Target, a bacteriocin immunity protein from Aerococcus: MAALKWFAGGQDRRKEAIKLIQEIEGKLGPSQPALKQVLADYLLEFQESGTSAPYILTRLNLDLSKALRADGQVIPDDQEALLKELSALSQIRYGY

Starting antibody Fv, with heavy (HC) and light (LC) chains each numbered sequentially: VH: EVQLVQSGAEVKKPGESLKISCKGSGYTSTNYFIGWVRQMPGKGLEWMGIIIPAYGSKRYSPSFQGQVTISADKSITTAYLQWSSLKASDTAMYYCARAQLGDTLTLWYWGQGTLVTVSS VL: DIVMTQTPLSSPVTLGQPASISCRSSQSLVDEDGDSLLSWLQQRPGQPPRLLIYKASNRDSGVPDRFSGSGAGTDFTLKISRVEAEDVGVYYCMQDLRLPHTFGGGTKVEIK

Computed backbone of the complex, before any changes:
Amino acid sequence: MAALKWFAGGQDRRKEAIKLIQEIEGKLGPSQPALKQVLADYLLEFQESGTSAPYILTRLNLDLSKALRADGQVIPDDQEALLKELSALSQIRYGY
Amino acid sequence: EVQLVQSGAEVKKPGESLKISCKGSGYTSTNYFIGWVRQMPGKGLEWMGIIIPAYGSKRYSPSFQGQVTISADKSITTAYLQWSSLKASDTAMYYCARAQLGDTLTLWYWGQGTLVTVSS
Amino acid sequence: DIVMTQTPLSSPVTLGQPASISCRSSQSLVDEDGDSLLSWLQQRPGQPPRLLIYKASNRDSGVPDRFSGSGAGTDFTLKISRVEAEDVGVYYCMQDLRLPHTFGGGTKVEIK
């Protein structure tokens, strides 16, 4: 992994999050309305000024968990891999 | 080729409602958003808000929050801008513009504009 | 919000002479890839805005090569090397880095 990800500022994580959201978005089916709505809303939030990316990512992880439960579906392997990558962005340690 | 065609000019009285449209064609991707921009007579450009038609997610400029409603019907590739009660100060040209998600927020394509005139 | 400041407000130019328009942002427009996310728009009289330049220096398709953009970070310039009658209009800079989109106040180019 590039050292930039370990020390990345909010912008690097925003761009990576946006990219992952768009990849997941292209794979969603009609049985996944809660996941679809959460990803679409966060796609906009990551592009807004103001709140730092670490706080957005923390909220995203909570809302993803809620959406997955609400949809009640088995997640295709390719979606699951991308969701894990997206969720893992919140675990990048800063300064420790 | 992407084209945005807006509904025609409107002449209205204060207190009336209005919904104007922006219909797109030539899209090769559903991964885009539509923005609305106001230009008051003789003035510059003001961002009003944005919508992702595929999902309905939207954001408003604080100056326009609660003043207008942005919506979309993705089945006919159309976005809407709507007032429940027009004011004379809503007299302006209204543009829609399209950006492709995935790289930048660049507004590549612009509609021809809809002139809204609100007068007693 | 990212504030965009544009100068001059008006640029009367003799036909065939150059014009230069400045835009400054309140914060850096550089993204992760090192690109400066600044667009220039042209609005001819009675027409909608038209994209001229994206990422500070790239001309959009069909834009004549007499239009050039330069600058990075917070300071940007649009140049018209030889102003023609069809270049009359208002030019806006716009930042493409963050929502909300924000625009410069505009520069009116006119033939004197």

All structures and effects on binding here are a prediction model's presumably reasonable guesses, not measurements.

## Step 1: HC Y55S and S57I

Together, HC Y55S and S57I in CDR-H2 are predicted to be very harmful. In the starting design, HC Tyr55 hydrogen-bonds to target Glu25 and lies against Glu25, Lys36 and Ala40, while HC Ser57 hydrogen-bonds to the Ala40 backbone. The variant has no reliable pose. Losing the ring or the serine hydroxyl could each matter, but their effects cannot be separated. The starting design remains the running best.

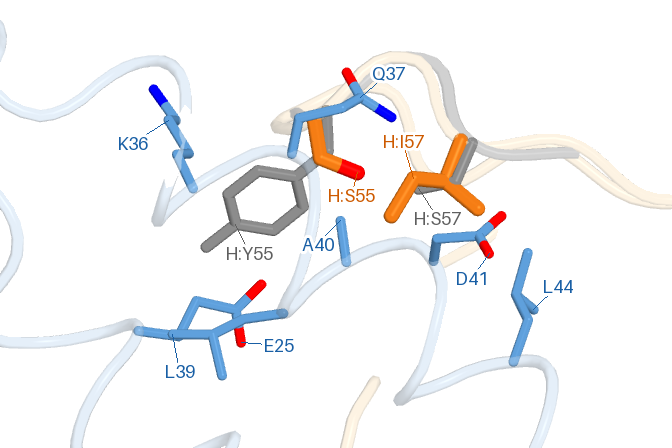
HC Y55S and S57I laid onto the earlier pose, with old side chains gray, new ones orange and target residues, including Glu25, Lys36 and Ala40, blue. Dashes in these pictures mark polar contacts in a single prediction; only those that persist from model to model count as bonds in the text.

## Step 2: LC R98Q

LC R98Q, in CDR-L3, is predicted to be harmful and is not kept. The arginine rests against target Ser49 and sits close to target Arg14, so a neutral glutamine might be expected to relieve repulsion. The variant cannot be placed on the target with confidence, however, and the contacts leave the loss unexplained.

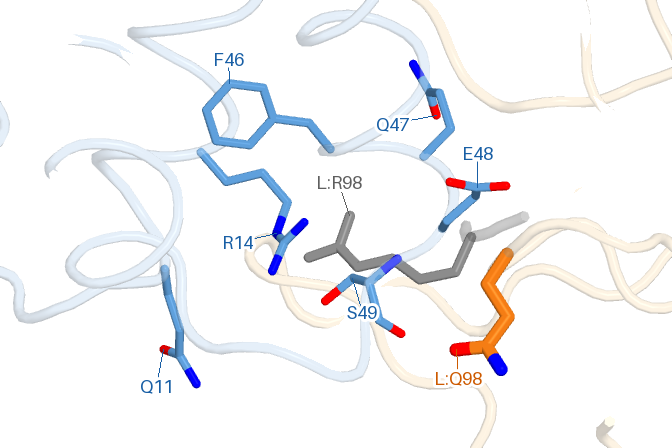
LC R98Q beside target Arg14, Glu48 and Ser49.

## Step 3: HC Y55K

The prediction for HC Y55K is that it is very harmful. Lysine could in principle pair with target Glu25, the tyrosine's hydrogen-bond partner, but no dependable pose emerges. A flexible charged chain is probably a poor substitute for a broad ring lying across target Glu25, Lys36 and Ala40. Tyrosine stays.

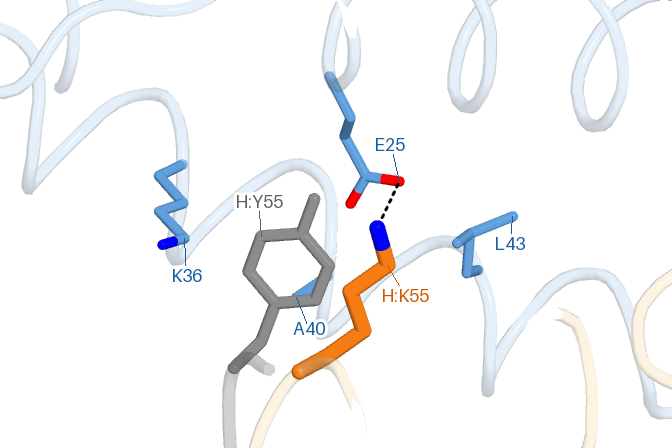
HC Y55K with target Glu25, Lys36, Ala40 and Leu43.

## Step 4: LC E32H

In CDR-L1, LC E32H is predicted to be harmless, with no real gain either. The glutamate touches target Asp12 and Lys15, placing two acids close together. Histidine removes that pairing but only grazes target Gly10 and Ser49 in a shifted pose.

HC Asn31 and Tyr55 gain hydrogen bonds to target Gln22, while HC Tyr55 leaves target Ala40, and HC Arg59 loses its bond to the target Asp41 backbone and its packing against Glu48. Gains and losses seem to cancel, and the edit is not carried forward.

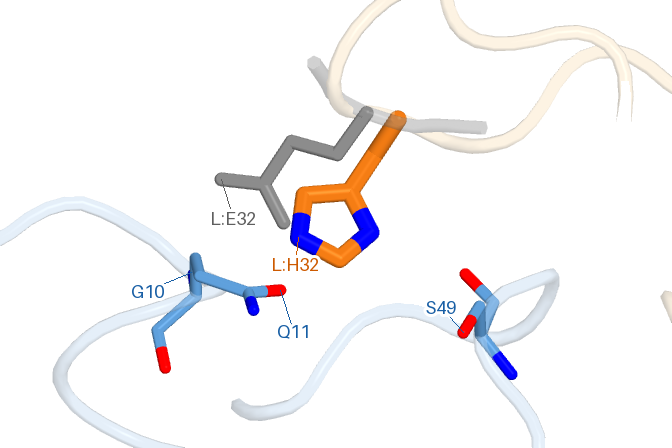
LC E32H near target Gly10, Gln11 and Ser49, with the old binder laid onto the new pose.

## Step 5: HC L105R

HC L105R, in CDR-H3, is predicted to be harmful. Leucine only brushes target Gln47, whereas arginine lies against it and hydrogen-bonds to its backbone. The binder also moves: HC Phe33 and Ile50 meet target Glu48, but HC Arg59 loses its salt bridge to that residue and HC Leu101 comes away from target Leu43. The new contacts apparently do not repay those losses, so leucine is retained.

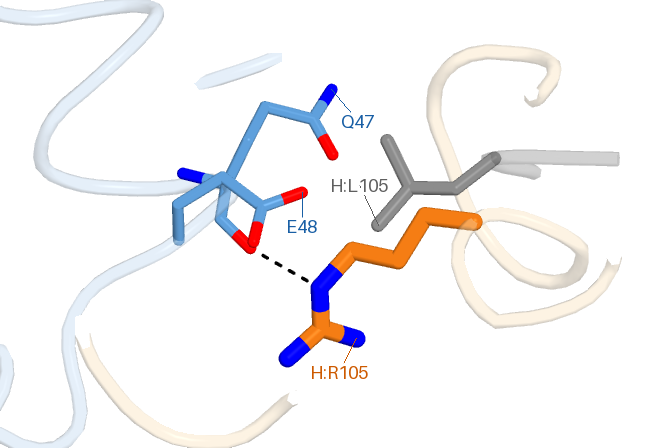
HC L105R next to target Gln47 and Glu48.

## Step 6: HC L105F

At the same position, HC L105F is predicted to be harmful, and the running best is unchanged. A larger hydrophobic side chain could extend leucine's faint contact with target Gln47, but the variant yields no trustworthy pose. Since arginine and phenylalanine both do worse, room here may be limited.

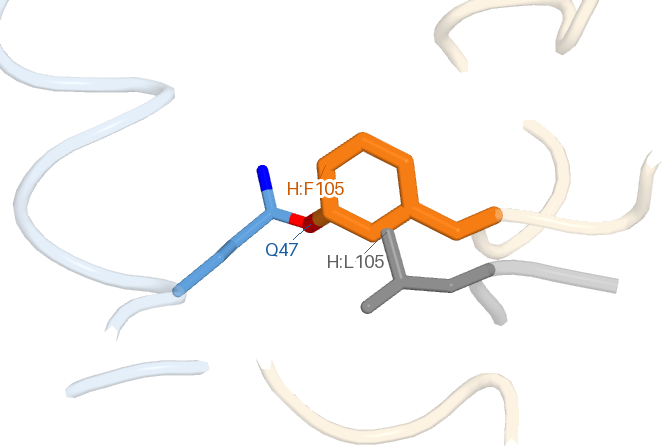
HC L105F with target Gln47.

## Step 7: HC S57P and D103E

Combining HC S57P in CDR-H2 with HC D103E in CDR-H3 is predicted to be helpful, and this variant becomes the running best. Proline gives up serine's hydrogen bond to the target Ala40 backbone and sets its ring against Ala40 and Leu44, a nonpolar patch on a helix. HC Asp103 has no stable partner, but glutamate, one carbon longer, forms a salt bridge with target Lys15 and a backbone hydrogen bond to target Gln47.

The pose shifts too. HC Asn31 and Tyr55 now hydrogen-bond to target Gln22, and the tyrosine moves from target Ala40 to Leu43. HC Arg59 loses its bond to the target Asp41 backbone and its packing against Glu48. Both edits make chemical sense, and neither can be credited alone.

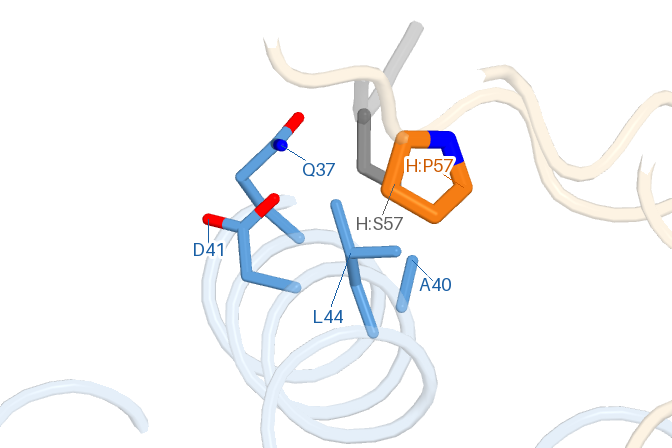
HC S57P among target Gln37, Ala40, Asp41 and Leu44.

## Step 8: HC Y55R and LC L97T

HC Y55R, paired with LC L97T in CDR-L3, is predicted to be harmful. Arginine makes a salt bridge with target Glu25 and still touches Leu43, but lacks the tyrosine's hydrogen bond to Gln22. LC Leu97 lies against target Ser49 and Gly50 and bonds to both, backbone to backbone; threonine keeps only the Ser49 bond. HC Ile52 also loses target Leu43. Either edit could be responsible, and neither is kept.

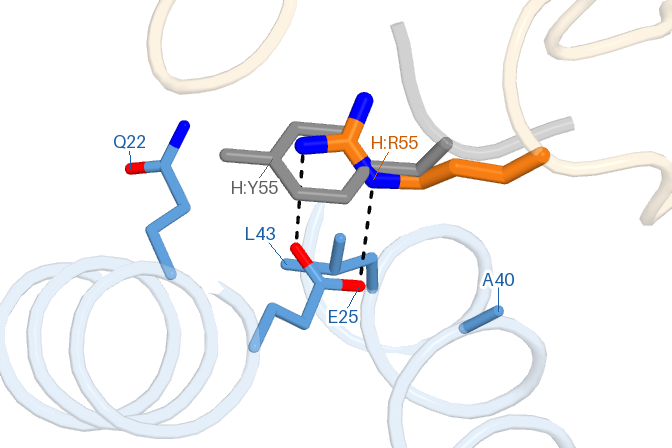
HC Y55R with target Gln22, Glu25, Ala40 and Leu43.

## Step 9: HC Y55T

On its own, HC Y55T is predicted to be very harmful. Threonine still touches target Glu25, but the hydrogen bond to Gln22 and the contact with Leu43 are gone, as is a salt bridge from HC Arg59 to target Glu45. A hydroxyl on a short side chain seems insufficient: the ring likely provides both reach and packing surface. The running best keeps its tyrosine.

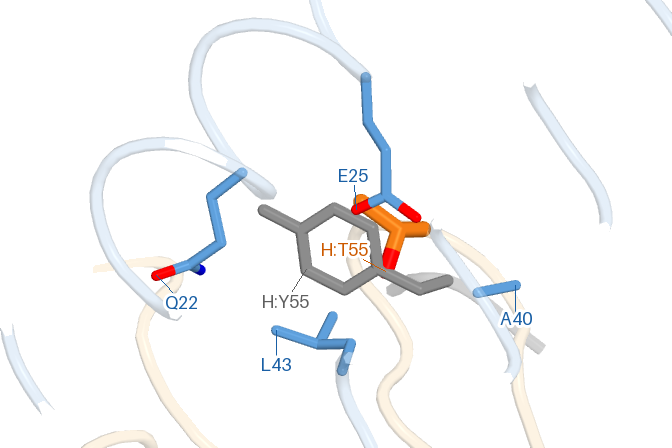
HC Y55T near target Gln22, Glu25 and Leu43.

## Step 10: LC D31F

The CDR-L1 edit LC D31F is predicted to be harmful and is dropped. Aspartate makes only glancing contact with target Gln11 and Ser49, while phenylalanine presses against both and against Arg14. Meanwhile LC Glu32 loses target Gly10, LC Asp33 loses target Gln11, and LC Leu99 loses its backbone hydrogen bond to target Glu48. A bulky ring on this polar surface may unsettle its neighbours.

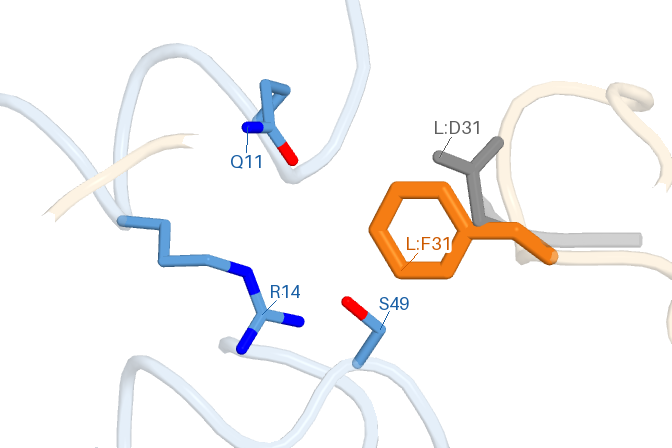
LC D31F beside target Gln11, Arg14 and Ser49.

## Step 11: LC H101Q

LC H101Q, in CDR-L3, is predicted to be helpful and joins the running best. Neither histidine nor glutamine makes lasting contact with the target, so the contacts do not account for the gain. An indirect effect on loop shape or on the fit between HC and LC is possible.

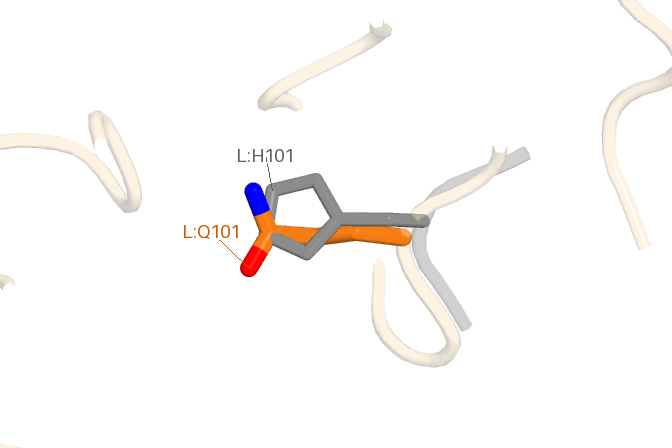
LC H101Q, with no target residue close enough to be drawn.

## Step 12: HC F33L

In CDR-H1, HC F33L is predicted to be helpful, and it is carried forward. Phenylalanine touches target Leu44 and Gln47, while leucine touches only Gln47, so the gain comes with less contact. One possible reading is that a smaller, nonaromatic side chain fits more easily beside Gln47, where CDR-H3 also gathers.

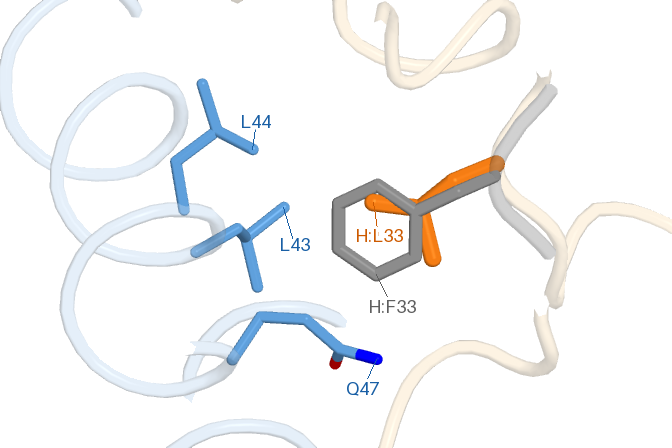
HC F33L with target Leu43, Leu44 and Gln47.

## Step 13: HC L101Q and LC L97H

The pair HC L101Q in CDR-H3 and LC L97H in CDR-L3 is predicted to be very harmful. Glutamine keeps leucine's contact with target Ile18 and adds a hydrogen bond to Gln22. Histidine keeps the backbone bonds to target Ser49 and Gly50, and trades packing against Ser49 for another hydrogen bond.

Elsewhere, HC Tyr55 loses its bond to target Gln22 and LC Glu32 its salt bridge with target Arg14. The new polar groups may displace more useful interactions, though the blame cannot be divided between the edits. Both leucines stay.

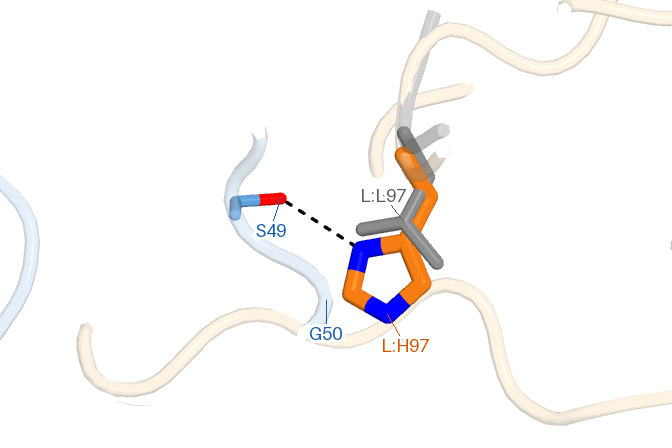
LC L97H alongside target Ser49 and Gly50.

## Step 14: HC Y55K and LC L97T

Made together, HC Y55K and LC L97T are predicted to be very harmful, and neither is adopted. Lysine forms a salt bridge with target Glu25 and touches Leu43, but no longer engages Gln22. Threonine again retains only the backbone bond to target Ser49. The result agrees with the lysine edit alone in step 3, although the threonine's share is unknown.

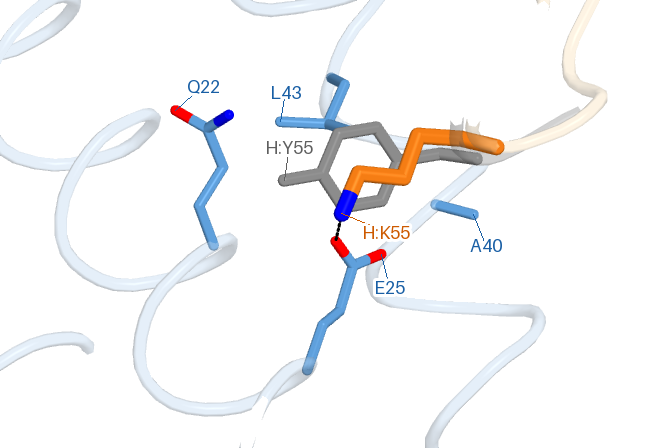
HC Y55K among target Gln22, Glu25, Ala40 and Leu43.

## Step 15: HC T104D and LC R98T

HC T104D in CDR-H3 with LC R98T in CDR-L3 is predicted to be harmless, about level with the running best, which stands. HC position 104 keeps its backbone hydrogen bond to target Gln47, an interaction that need not depend on the side chain. LC Arg98 touches target Gly50 and bonds to its backbone, whereas threonine hydrogen-bonds to Glu48. LC Asp31 exchanges its hydrogen bond to target Gln11 for simple contact. The edits may each be neutral, or may offset one another.

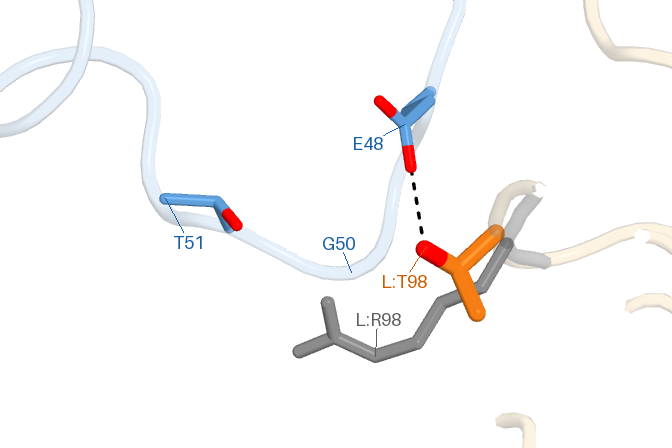
LC R98T near target Glu48, Gly50 and Thr51.

## Step 16: HC L101Y

For HC L101Y, the predicted effect is very harmful. Leucine rests on target Ile18; tyrosine instead lies against Glu25 and Leu43 and hydrogen-bonds to Glu25. Those residues already serve CDR-H2. HC Ile52 loses target Leu43, and both HC Asn31 and Tyr55 lose their bonds to target Gln22, which suggests that the ring intrudes on its neighbours. The edit is discarded.

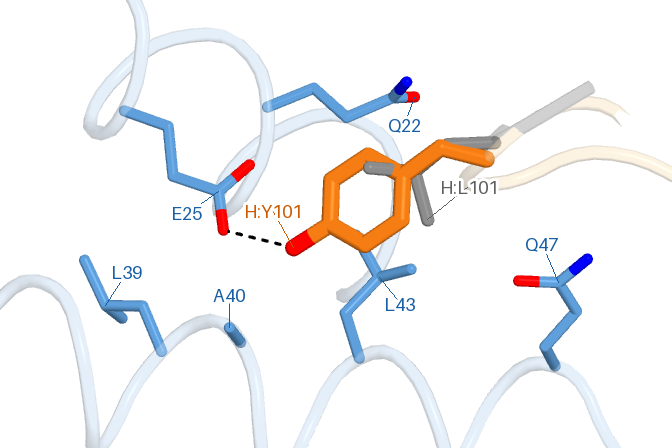
HC L101Y with target Gln22, Glu25 and Leu43, the old binder laid onto the new pose.

## Step 17: HC L33Y

HC L33Y is predicted to be very harmful, so leucine remains. Both side chains touch target Gln47, and the only loss is the hydrogen bond from LC Asp31 to target Gln11, which hardly explains so large an effect. Leucine outdoes both phenylalanine and tyrosine here, consistent with a site that accommodates rings poorly.

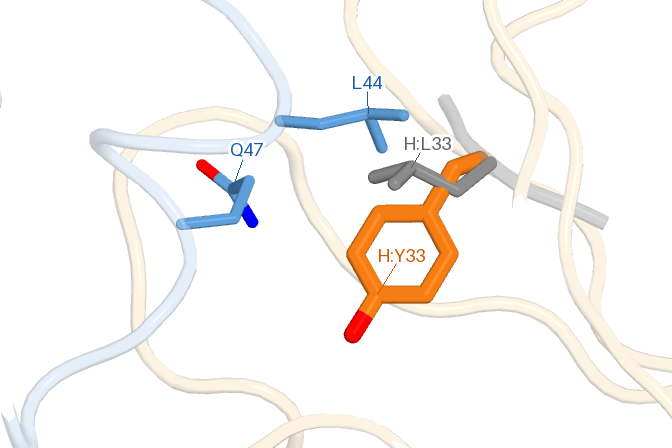
HC L33Y beside target Leu44 and Gln47.

## The overall best design

The best variant carries HC F33L, S57P and D103E with LC H101Q. It is predicted to bind far better than the starting design, and its interface is modelled with confidence.

Its sequence: VH: EVQLVQSGAEVKKPGESLKISCKGSGYTSTNYLIGWVRQMPGKGLEWMGIIIPAYGPKRYSPSFQGQVTISADKSITTAYLQWSSLKASDTAMYYCARAQLGETLTLWYWGQGTLVTVSS VL: DIVMTQTPLSSPVTLGQPASISCRSSQSLVDEDGDSLLSWLQQRPGQPPRLLIYKASNRDSGVPDRFSGSGAGTDFTLKISRVEAEDVGVYYCMQDLRLPQTFGGGTKVEIK

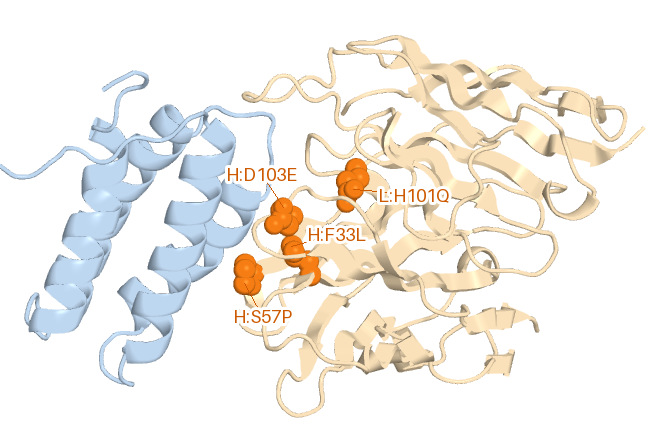
The whole final complex, with the target pale blue, the binder pale orange and the side chains that differ from the start as orange spheres.

## What this target wants

On the target's helices, the predictions favor tyrosine at HC 55, where it hydrogen-bonds to target Gln22 and covers Glu25 and Leu43. HC Asn31 also bonds to Gln22. Around them, moderate nonpolar side chains suit the surface: HC Ile52 on target Leu43 and Leu44, HC Pro57 on Ala40 and Leu44, and HC Leu101 on Ile18. Glutamate at HC 103 reaches target Lys15, though its predicted benefit is seen only together with the proline.

Target Gln47 is held by backbone hydrogen bonds from HC Gln100, Gly102, Glu103 and Thr104. Beside it, leucine is the best residue tried at both HC 33 and HC 105.

LC Leu97, Arg98 and Leu99 follow the target loop from Glu48 to Gly50, largely through backbone bonds. The acidic CDR-L1 meets target Gln11 and Arg14, and glutamine is favored over histidine at LC 101 despite having no steady target contact.

The predictions argue against short or positively charged residues at HC 55, even where a salt bridge forms. They also disfavor aromatic rings at HC 33, HC 101, HC 105 and LC 31, arginine at HC 105 and, in the starting design, glutamine at LC 98. Several poorer variants gain a contact at the edited residue while losing established ones elsewhere, so an edit is best judged across the whole interface.